Interviewer: A proline set within a helix, its backbone oxygen open to a hydrogen bond, is the most distinctive residue of this site on a putative quinol monooxygenase from Mycobacterium malmoense.

The target sequence is: MPVTVLLELRLKPEAVPAARDIMRRALQDTRAFAGNLGTDVLVDQDDEAHWIINELWETVEHDEAYRKFRAGEGRLTELPLLLAAPPVKTRYVTTDV

The starting minibinder, 63 residues long, is: SLEFLNSFEEEVKQKLAYARAEIAKQGAGSPKREELEKLIEFYEAQLEAIRELKAELRAEQQQ

Co-folded model of the target and the binder:
Amino acid sequence: MPVTVLLELRLKPEAVPAARDIMRRALQDTRAFAGNLGTDVLVDQDDEAHWIINELWETVEHDEAYRKFRAGEGRLTELPLLLAAPPVKTRYVTTDV
Amino acid sequence: SLEFLNSFEEEVKQKLAYARAEIAKQGAGSPKREELEKLIEFYEAQLEAIRELKAELRAEQQQ
């Protein structure tokens, strides 16, 4: 079953240009990763340093394999230094309403 | 700069120590425990990143 992952990032305001560069490159890998059905970066209209990374995955297992990649070989080492707070990850399934 | 990174590292170490002290006060099942665990993980990742950047800068200054 497809899942949606929302990754909330609260960036330091001065780090926004660097975050754009890092995420542009990182999301190339994300969009090419097995089971990724699409990934968008949503920017809060009232706060350019508040982002939601909206990721769609074919299955929970595909999401989990991607997270393992980011915990190891695909680690984004500098990203934690650009954040004002820990990232928040939430995972959802689509429901019939 | 190395001086900025040293100052930043010290700040993060202090935040990490505070978070670890706070989590030690939490009972099992406390709603604050999960929040503190995520905060500790975040500070640990920041320290690792700072130390890697400092090592890179020192190597560049020795060339």

How do they meet?

Designer: Every structure and binding outcome here comes from computation, and none from experiment. That proline is the target's P80. The binder's second helix lies across it and the nearby hydrophobic L81, L83, A85 and P86, while binder E48 and E52 form salt bridges with target R75. From the first helix, binder F8 reaches target L81.

Interviewer: The first step is Q46->K. This glutamine in the second helix hydrogen-bonds to the backbone of target P80 and rests against P80 and L81. What happens?

Designer: The variant is predicted to bind more weakly, so the start remains our working design. Lysine keeps those contacts and adds a hydrogen bond to the backbone of target L83, but it comes close to target K12. Repulsion between the positive charges probably outweighs the gain.

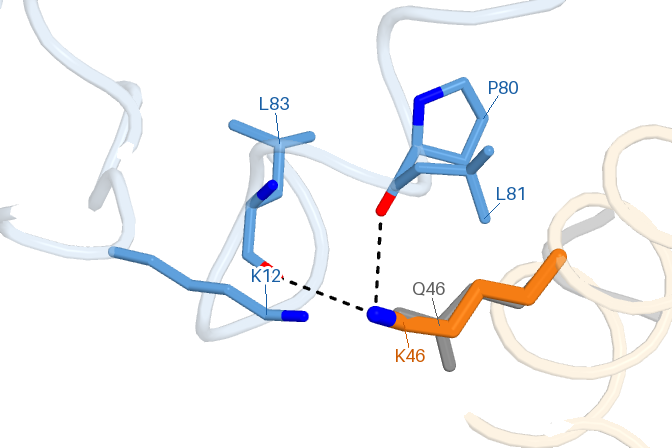
Q46->K, with the old side chain gray, the new one orange, and target K12, P80, L81 and L83 blue. Only one of the repeated predictions is pictured each time, with dashes for its possible hydrogen bonds; the text counts only contacts that most of the models share.

Interviewer: What about A45->W, where the alanine touches target P80?

Designer: That is predicted to bind far more tightly, and it becomes the working design. Tryptophan spreads over target P80, L83 and P87. It likely buries hydrophobic surface that alanine cannot reach, enough to offset the loss of binder E48's salt bridge.

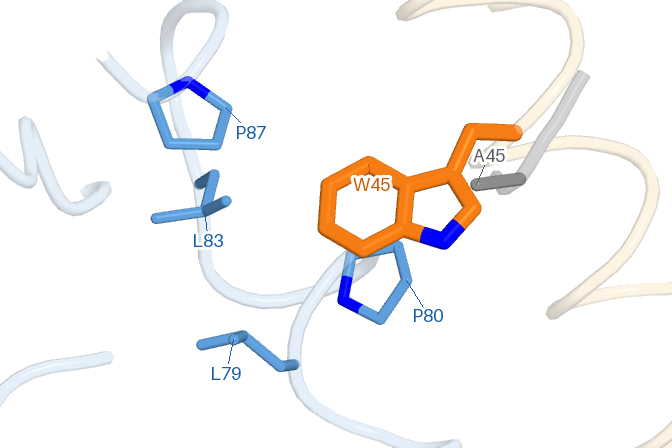
A45->W beside target L79, P80, L83 and P87.

Interviewer: Binder F42 lies along the target from L83 through P87. How does F42->M fare?

Designer: Much weaker binding is predicted. Methionine still meets target A84, A85 and P86 but lets go of L83 and P87. A flexible chain seems a poor replacement for a broad, rigid ring on this stretch.

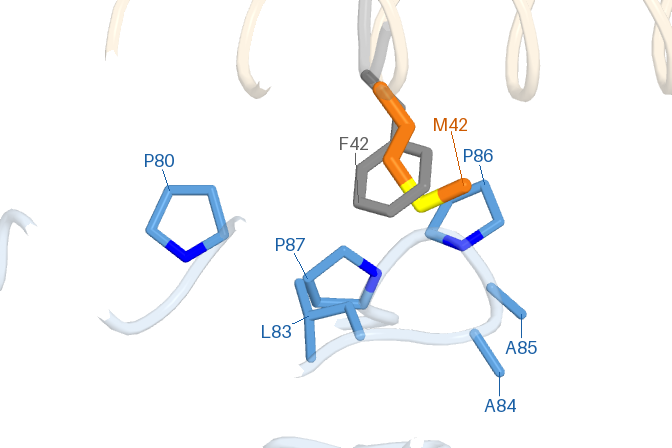
F42->M with target P80 and L83 through P87.

Interviewer: Next is F8->Y + K38->R + F42->L + E52->K. On the target, F8 touches K12 and L81, K38 grazes P86, F42 covers L83 through P87, and E52 pairs with R75 and touches T77.

Designer: Together they are predicted to bind far more weakly. Y8 gains hydrogen bonds to target K12 and the L81 backbone, and R38 settles on P86. However, L42 loses target P87, and K52 puts a positive charge beside R75. The lost ring and reversed charge are plausible causes, though neither is isolated.

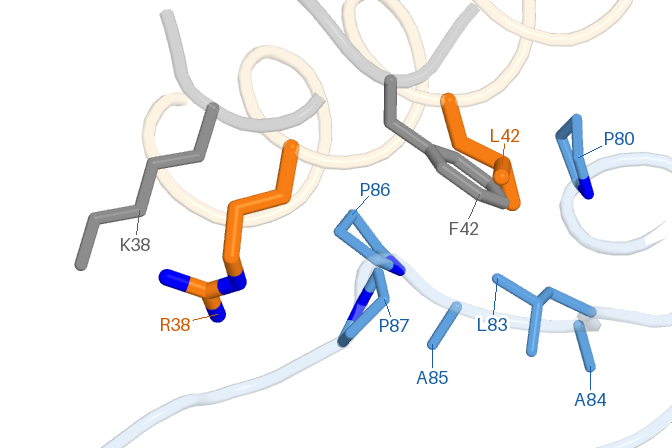
F42->L and K38->R with target P80 and L83 through P87.

Interviewer: And F42->N alone, replacing that same ring along target L83 through P87?

Designer: It is expected to bind far more weakly. No reliable bound arrangement emerges, so there are no new contacts to describe. A small polar amide presumably cannot cover this nonpolar patch.

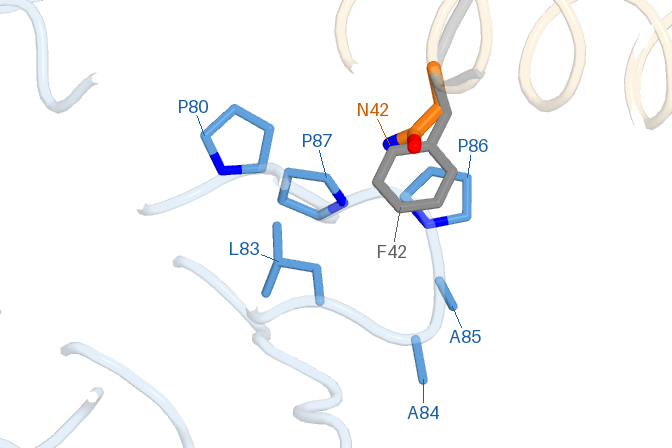
F42->N laid onto the earlier design's pose, with target P80 and L83 through P87.

Interviewer: L57->A changes a leucine in the second helix that has no lasting contact with the target. Does it matter?

Designer: Predicted binding stays about the same, and the working design keeps leucine. Alanine makes no stable contact either, which suggests the position lies outside the interface.

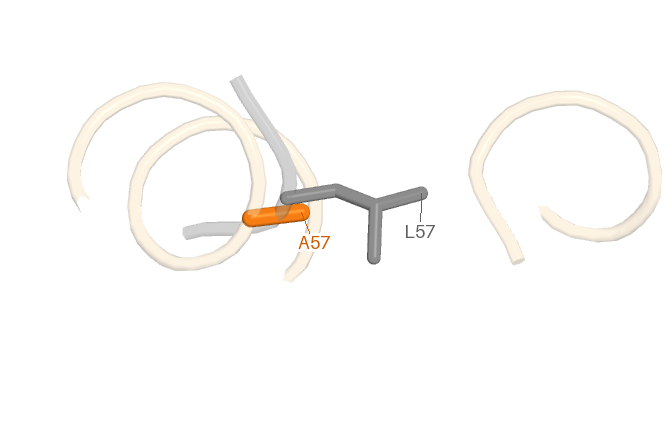
L57->A, with no target residue near enough to draw.

Interviewer: In the first helix, binder K13 also lacks a regular partner on the target. What does K13->R do?

Designer: The variant is predicted to bind about as tightly, and is not kept. Arginine preserves the charge and likewise finds no partner, so the target probably sees little difference.

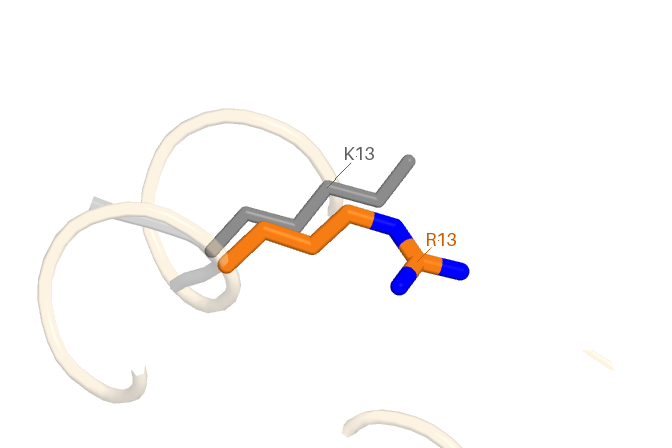
K13->R, with no target residue in drawing range.

Interviewer: Binder I50 leans on target L81. What comes of I50->W?

Designer: There is no real change in predicted binding, so I50 stays. Tryptophan also rests on target L81, and binder A49 joins it there, while binder E52 and L53 slip off T77. The extra bulk appears to be accommodated without any net benefit.

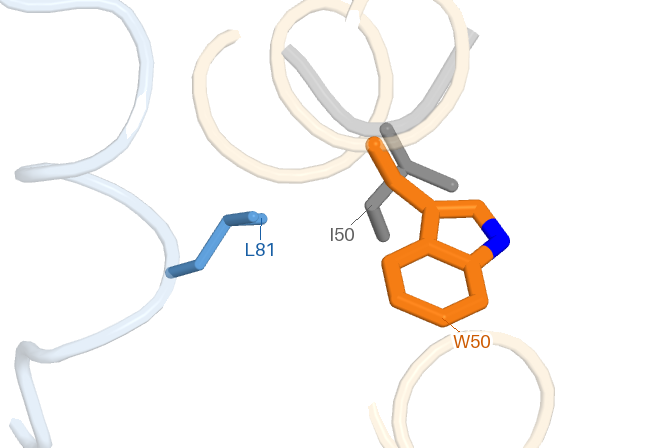
I50->W beside target L81.

Interviewer: Then L53->D, where the leucine sits against target T77 and L81.

Designer: This one is predicted to bind more weakly. Aspartate only brushes target L81, and the neighbours shift, with binder I50 leaving L81 and E52 leaving T77. A short, charged side chain is probably ill suited to covering the target's leucine.

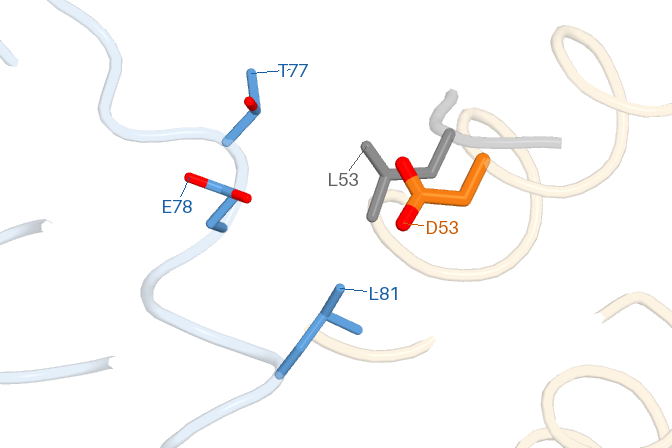
L53->D with target T77, E78 and L81.

Interviewer: Back at the isoleucine that touches target L81, how about I50->L?

Designer: Modelled binding is essentially level, and isoleucine again stays. Leucine holds the L81 contact, with some reshuffling among the neighbours. Taken with the tryptophan result, this suggests that several hydrophobic shapes will serve here.

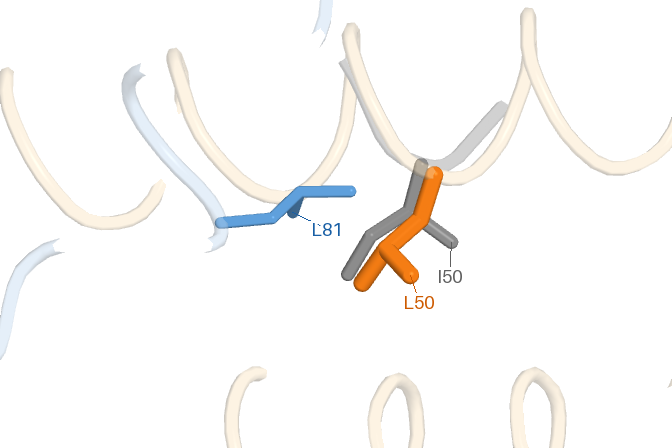
I50->L beside target L81.

Interviewer: The next step is F4->Y + F8->L + E44->K + E56->R. Of the old residues, only F8 consistently touches the target, at K12 and L81.

Designer: The combination is predicted to bind more tightly, and all four substitutions enter the working design. R56 lies against target T77 and hydrogen-bonds to it, despite being near the like charge of R75. Binder E52 also gains a hydrogen bond to T77. L8 keeps target L81, which binder Q46 and A49 now touch as L53 leaves it. Y4 and K44 have no stable contacts. The bonds to T77 may explain the gain, but no single substitution can be credited.

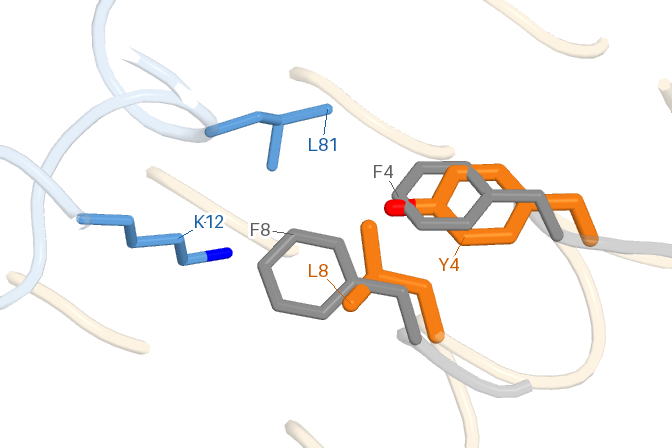
F8->L and F4->Y with target K12 and L81.

Interviewer: What of S7->A, at a serine in the first helix with no persistent target contact?

Designer: It leaves predicted binding much as it is, so serine remains. Alanine does not engage the target either, and the hydroxyl seems to matter little to the interface.

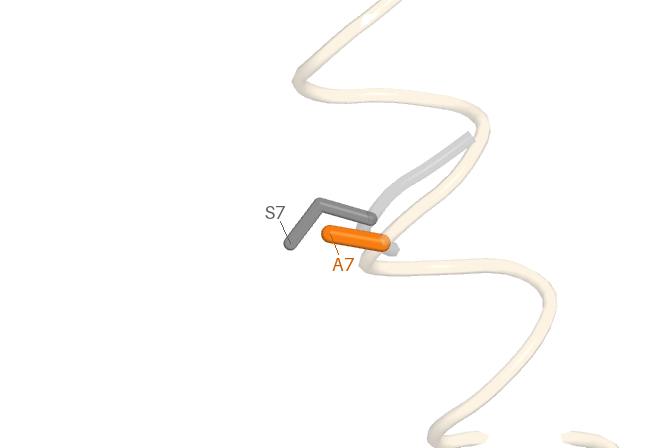
S7->A, with no target residue close enough to show.

Interviewer: Now F42->Y + I50->T + L53->R + R56->H. In the working design, F42 covers target L83 through P86, I50 touches L81, L53 meets T77 and E78, and R56 bonds to T77.

Designer: The prediction is that it binds far more weakly. Y42 stays on its patch and adds a hydrogen bond to the backbone of target A85. But T50 hardly reaches L81, R53 moves onto L81, and H56 gives up T77. Binder L8 and Q46 lose L81 too. Poorer hydrophobic cover there and the lost bond to T77 could both contribute, and tyrosine's own effect is unresolved.

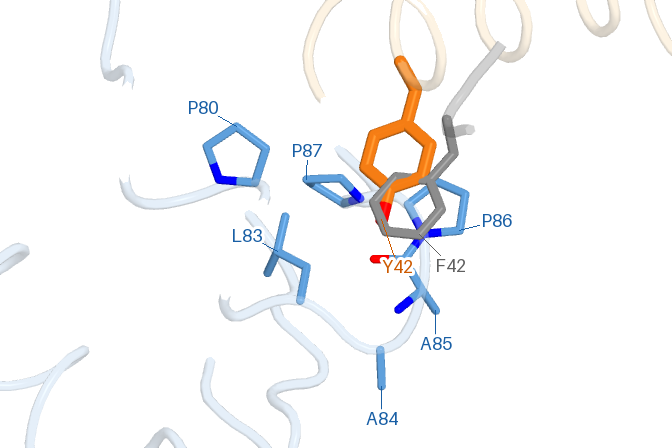
F42->Y with target P80 and L83 through P87.

Interviewer: Consider K38->W + F42->V + L53->E + R56->F. K38 skims target P86, F42 covers L83 through P86, and L53 and R56 both meet T77, with L53 also on E78.

Designer: That set is predicted to bind much more weakly, and it yields no dependable placement on the target. Contacts therefore cannot explain it, although removing the ring at position 42 fits the earlier single substitutions.

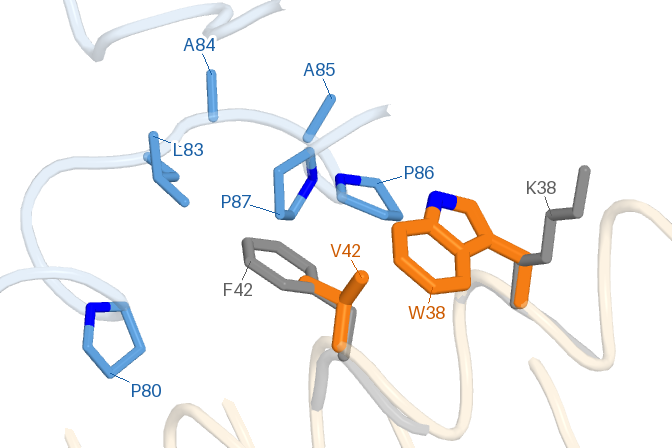
F42->V and K38->W laid onto the earlier design's pose, with target P80 and L83 through P87.

Interviewer: How about Y4->F + I23->A + W45->A + R56->E? Y4 and I23 have no regular target partners, W45 now spans target L79, P80, L83 and P87, and R56 bonds to T77.

Designer: Predicted binding weakens sharply. A45 reaches only target P80, and E56 loses T77 and sits near the negative E78. F4 and A23 stay out of the interface. Given what A45->W does alone, losing tryptophan is probably a major part of the drop, though the other substitutions may add to it.

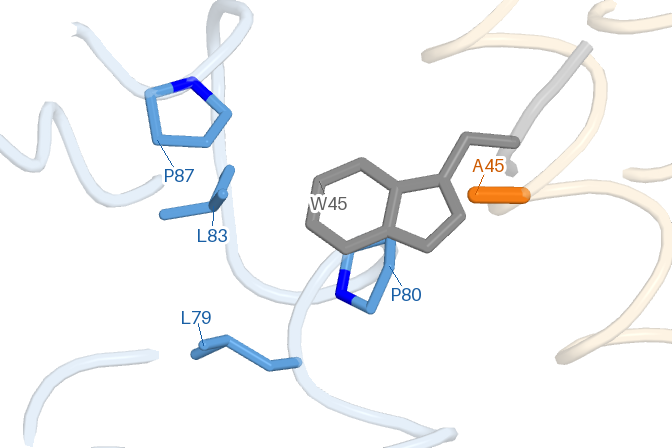
W45->A with target L79, P80, L83 and P87.

Interviewer: Then A21->S + E48->D + A49->S + L57->V. Among these, just A49 holds steady contacts, with target P80 and L81.

Designer: It is expected to bind about as tightly as the working design, which stands. S49 touches target T77 and L81 and hydrogen-bonds to the T77 backbone, while binder W45 loses L79. The other new residues find no partners. Serine is apparently small enough to fit, but the set brings no net gain.

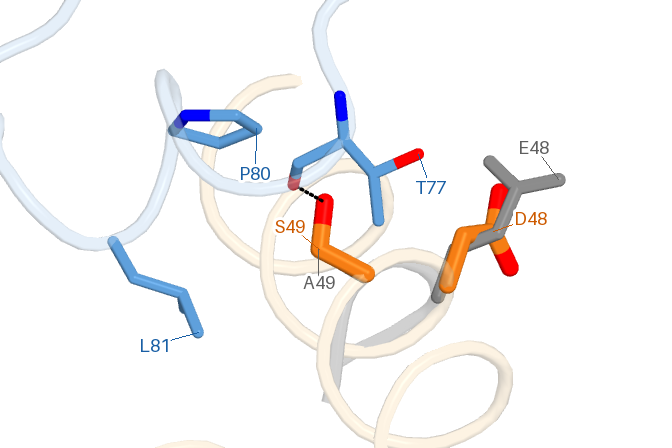
A49->S and E48->D with target T77, P80 and L81.

Interviewer: What follows from L39->M + F42->Y + Q46->M + I50->W? L39 touches target P86, F42 covers L83 through P86, Q46 bonds to the P80 backbone, and both Q46 and I50 meet L81.

Designer: The variant is predicted to bind far more weakly, with no trustworthy bound structure to inspect. Methionine's side chain cannot donate glutamine's hydrogen bond, which is one possible cause. I50->W is neutral alone in an earlier design, so suspicion falls on the others or on the combination.

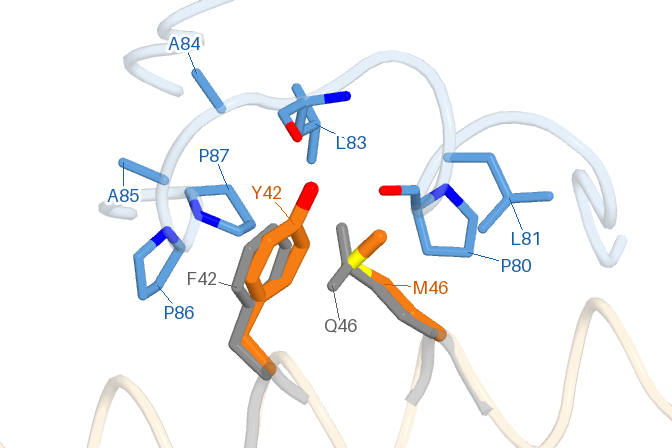
F42->Y and Q46->M laid onto the earlier design's pose, with target P80, L81 and L83 through P87.

Interviewer: And K25->F + L36->A + K38->S + Q46->I? K25 and L36 have no lasting target contact, K38 grazes P86, and Q46 lies on P80 and L81 with its hydrogen bond to the P80 backbone.

Designer: Far weaker binding is the prediction. I46 touches target P80 but has neither the hydrogen bond nor the L81 contact, and binder L8 loses L81 as well. S38 still grazes P86, and F25 and A36 stay clear. Position 46 is the likeliest cause, though the other substitutions might disturb the binder's own fold.

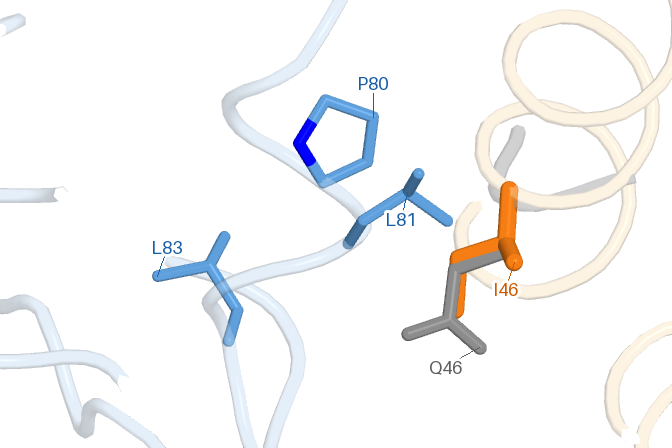
Q46->I with target P80, L81 and L83.

Interviewer: Which design comes out best overall?

Designer: The one carrying A45->W and then F4->Y + F8->L + E44->K + E56->R. It is predicted to bind far more tightly than the start, and its interface is modelled with confidence.

Its sequence is: SLEYLNSLEEEVKQKLAYARAEIAKQGAGSPKREELEKLIEFYKWQLEAIRELKARLRAEQQQ

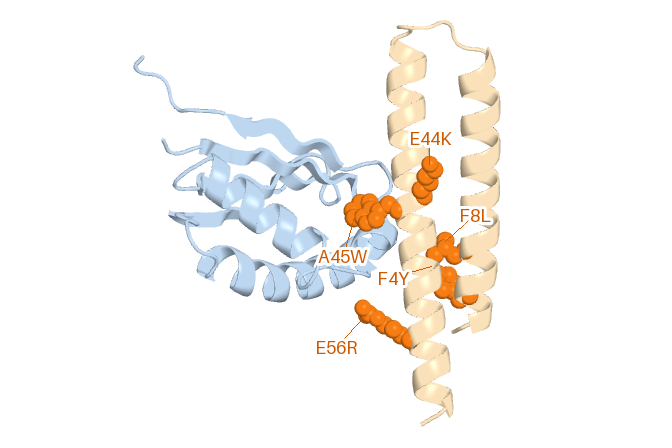
The whole final complex, with the target pale blue, the binder pale orange, and side chains that differ from the start as orange spheres.

Interviewer: So what does this target want from a binder?

Designer: The predictions favor a helix that lays large aromatic side chains over the target's hydrophobic stretch: phenylalanine at binder position 42 on L83 through P86, and tryptophan at 45 on L79, P80, L83 and P87. Beside them, they favor glutamine at 46, a neutral hydrogen-bond donor to the P80 backbone.

Around that core, the favored binder has leucine at 39 on target P86, hydrophobic residues at 8 and 50 and a small one at 49 against target L81, and leucine at 53 near T77. Position 50 tolerates several shapes. Binder E52 and R56 supply the polar contacts, E52 with target R75 and both with T77, although their support comes only from combined substitutions.

The predictions argue against giving up the ring at 42, shrinking 45, putting lysine at 46 near target K12, or putting aspartate at 53. Less certainly, they also disfavor a positive charge at 52 beside target R75, and a side chain at 46 that cannot hydrogen-bond to the proline's backbone.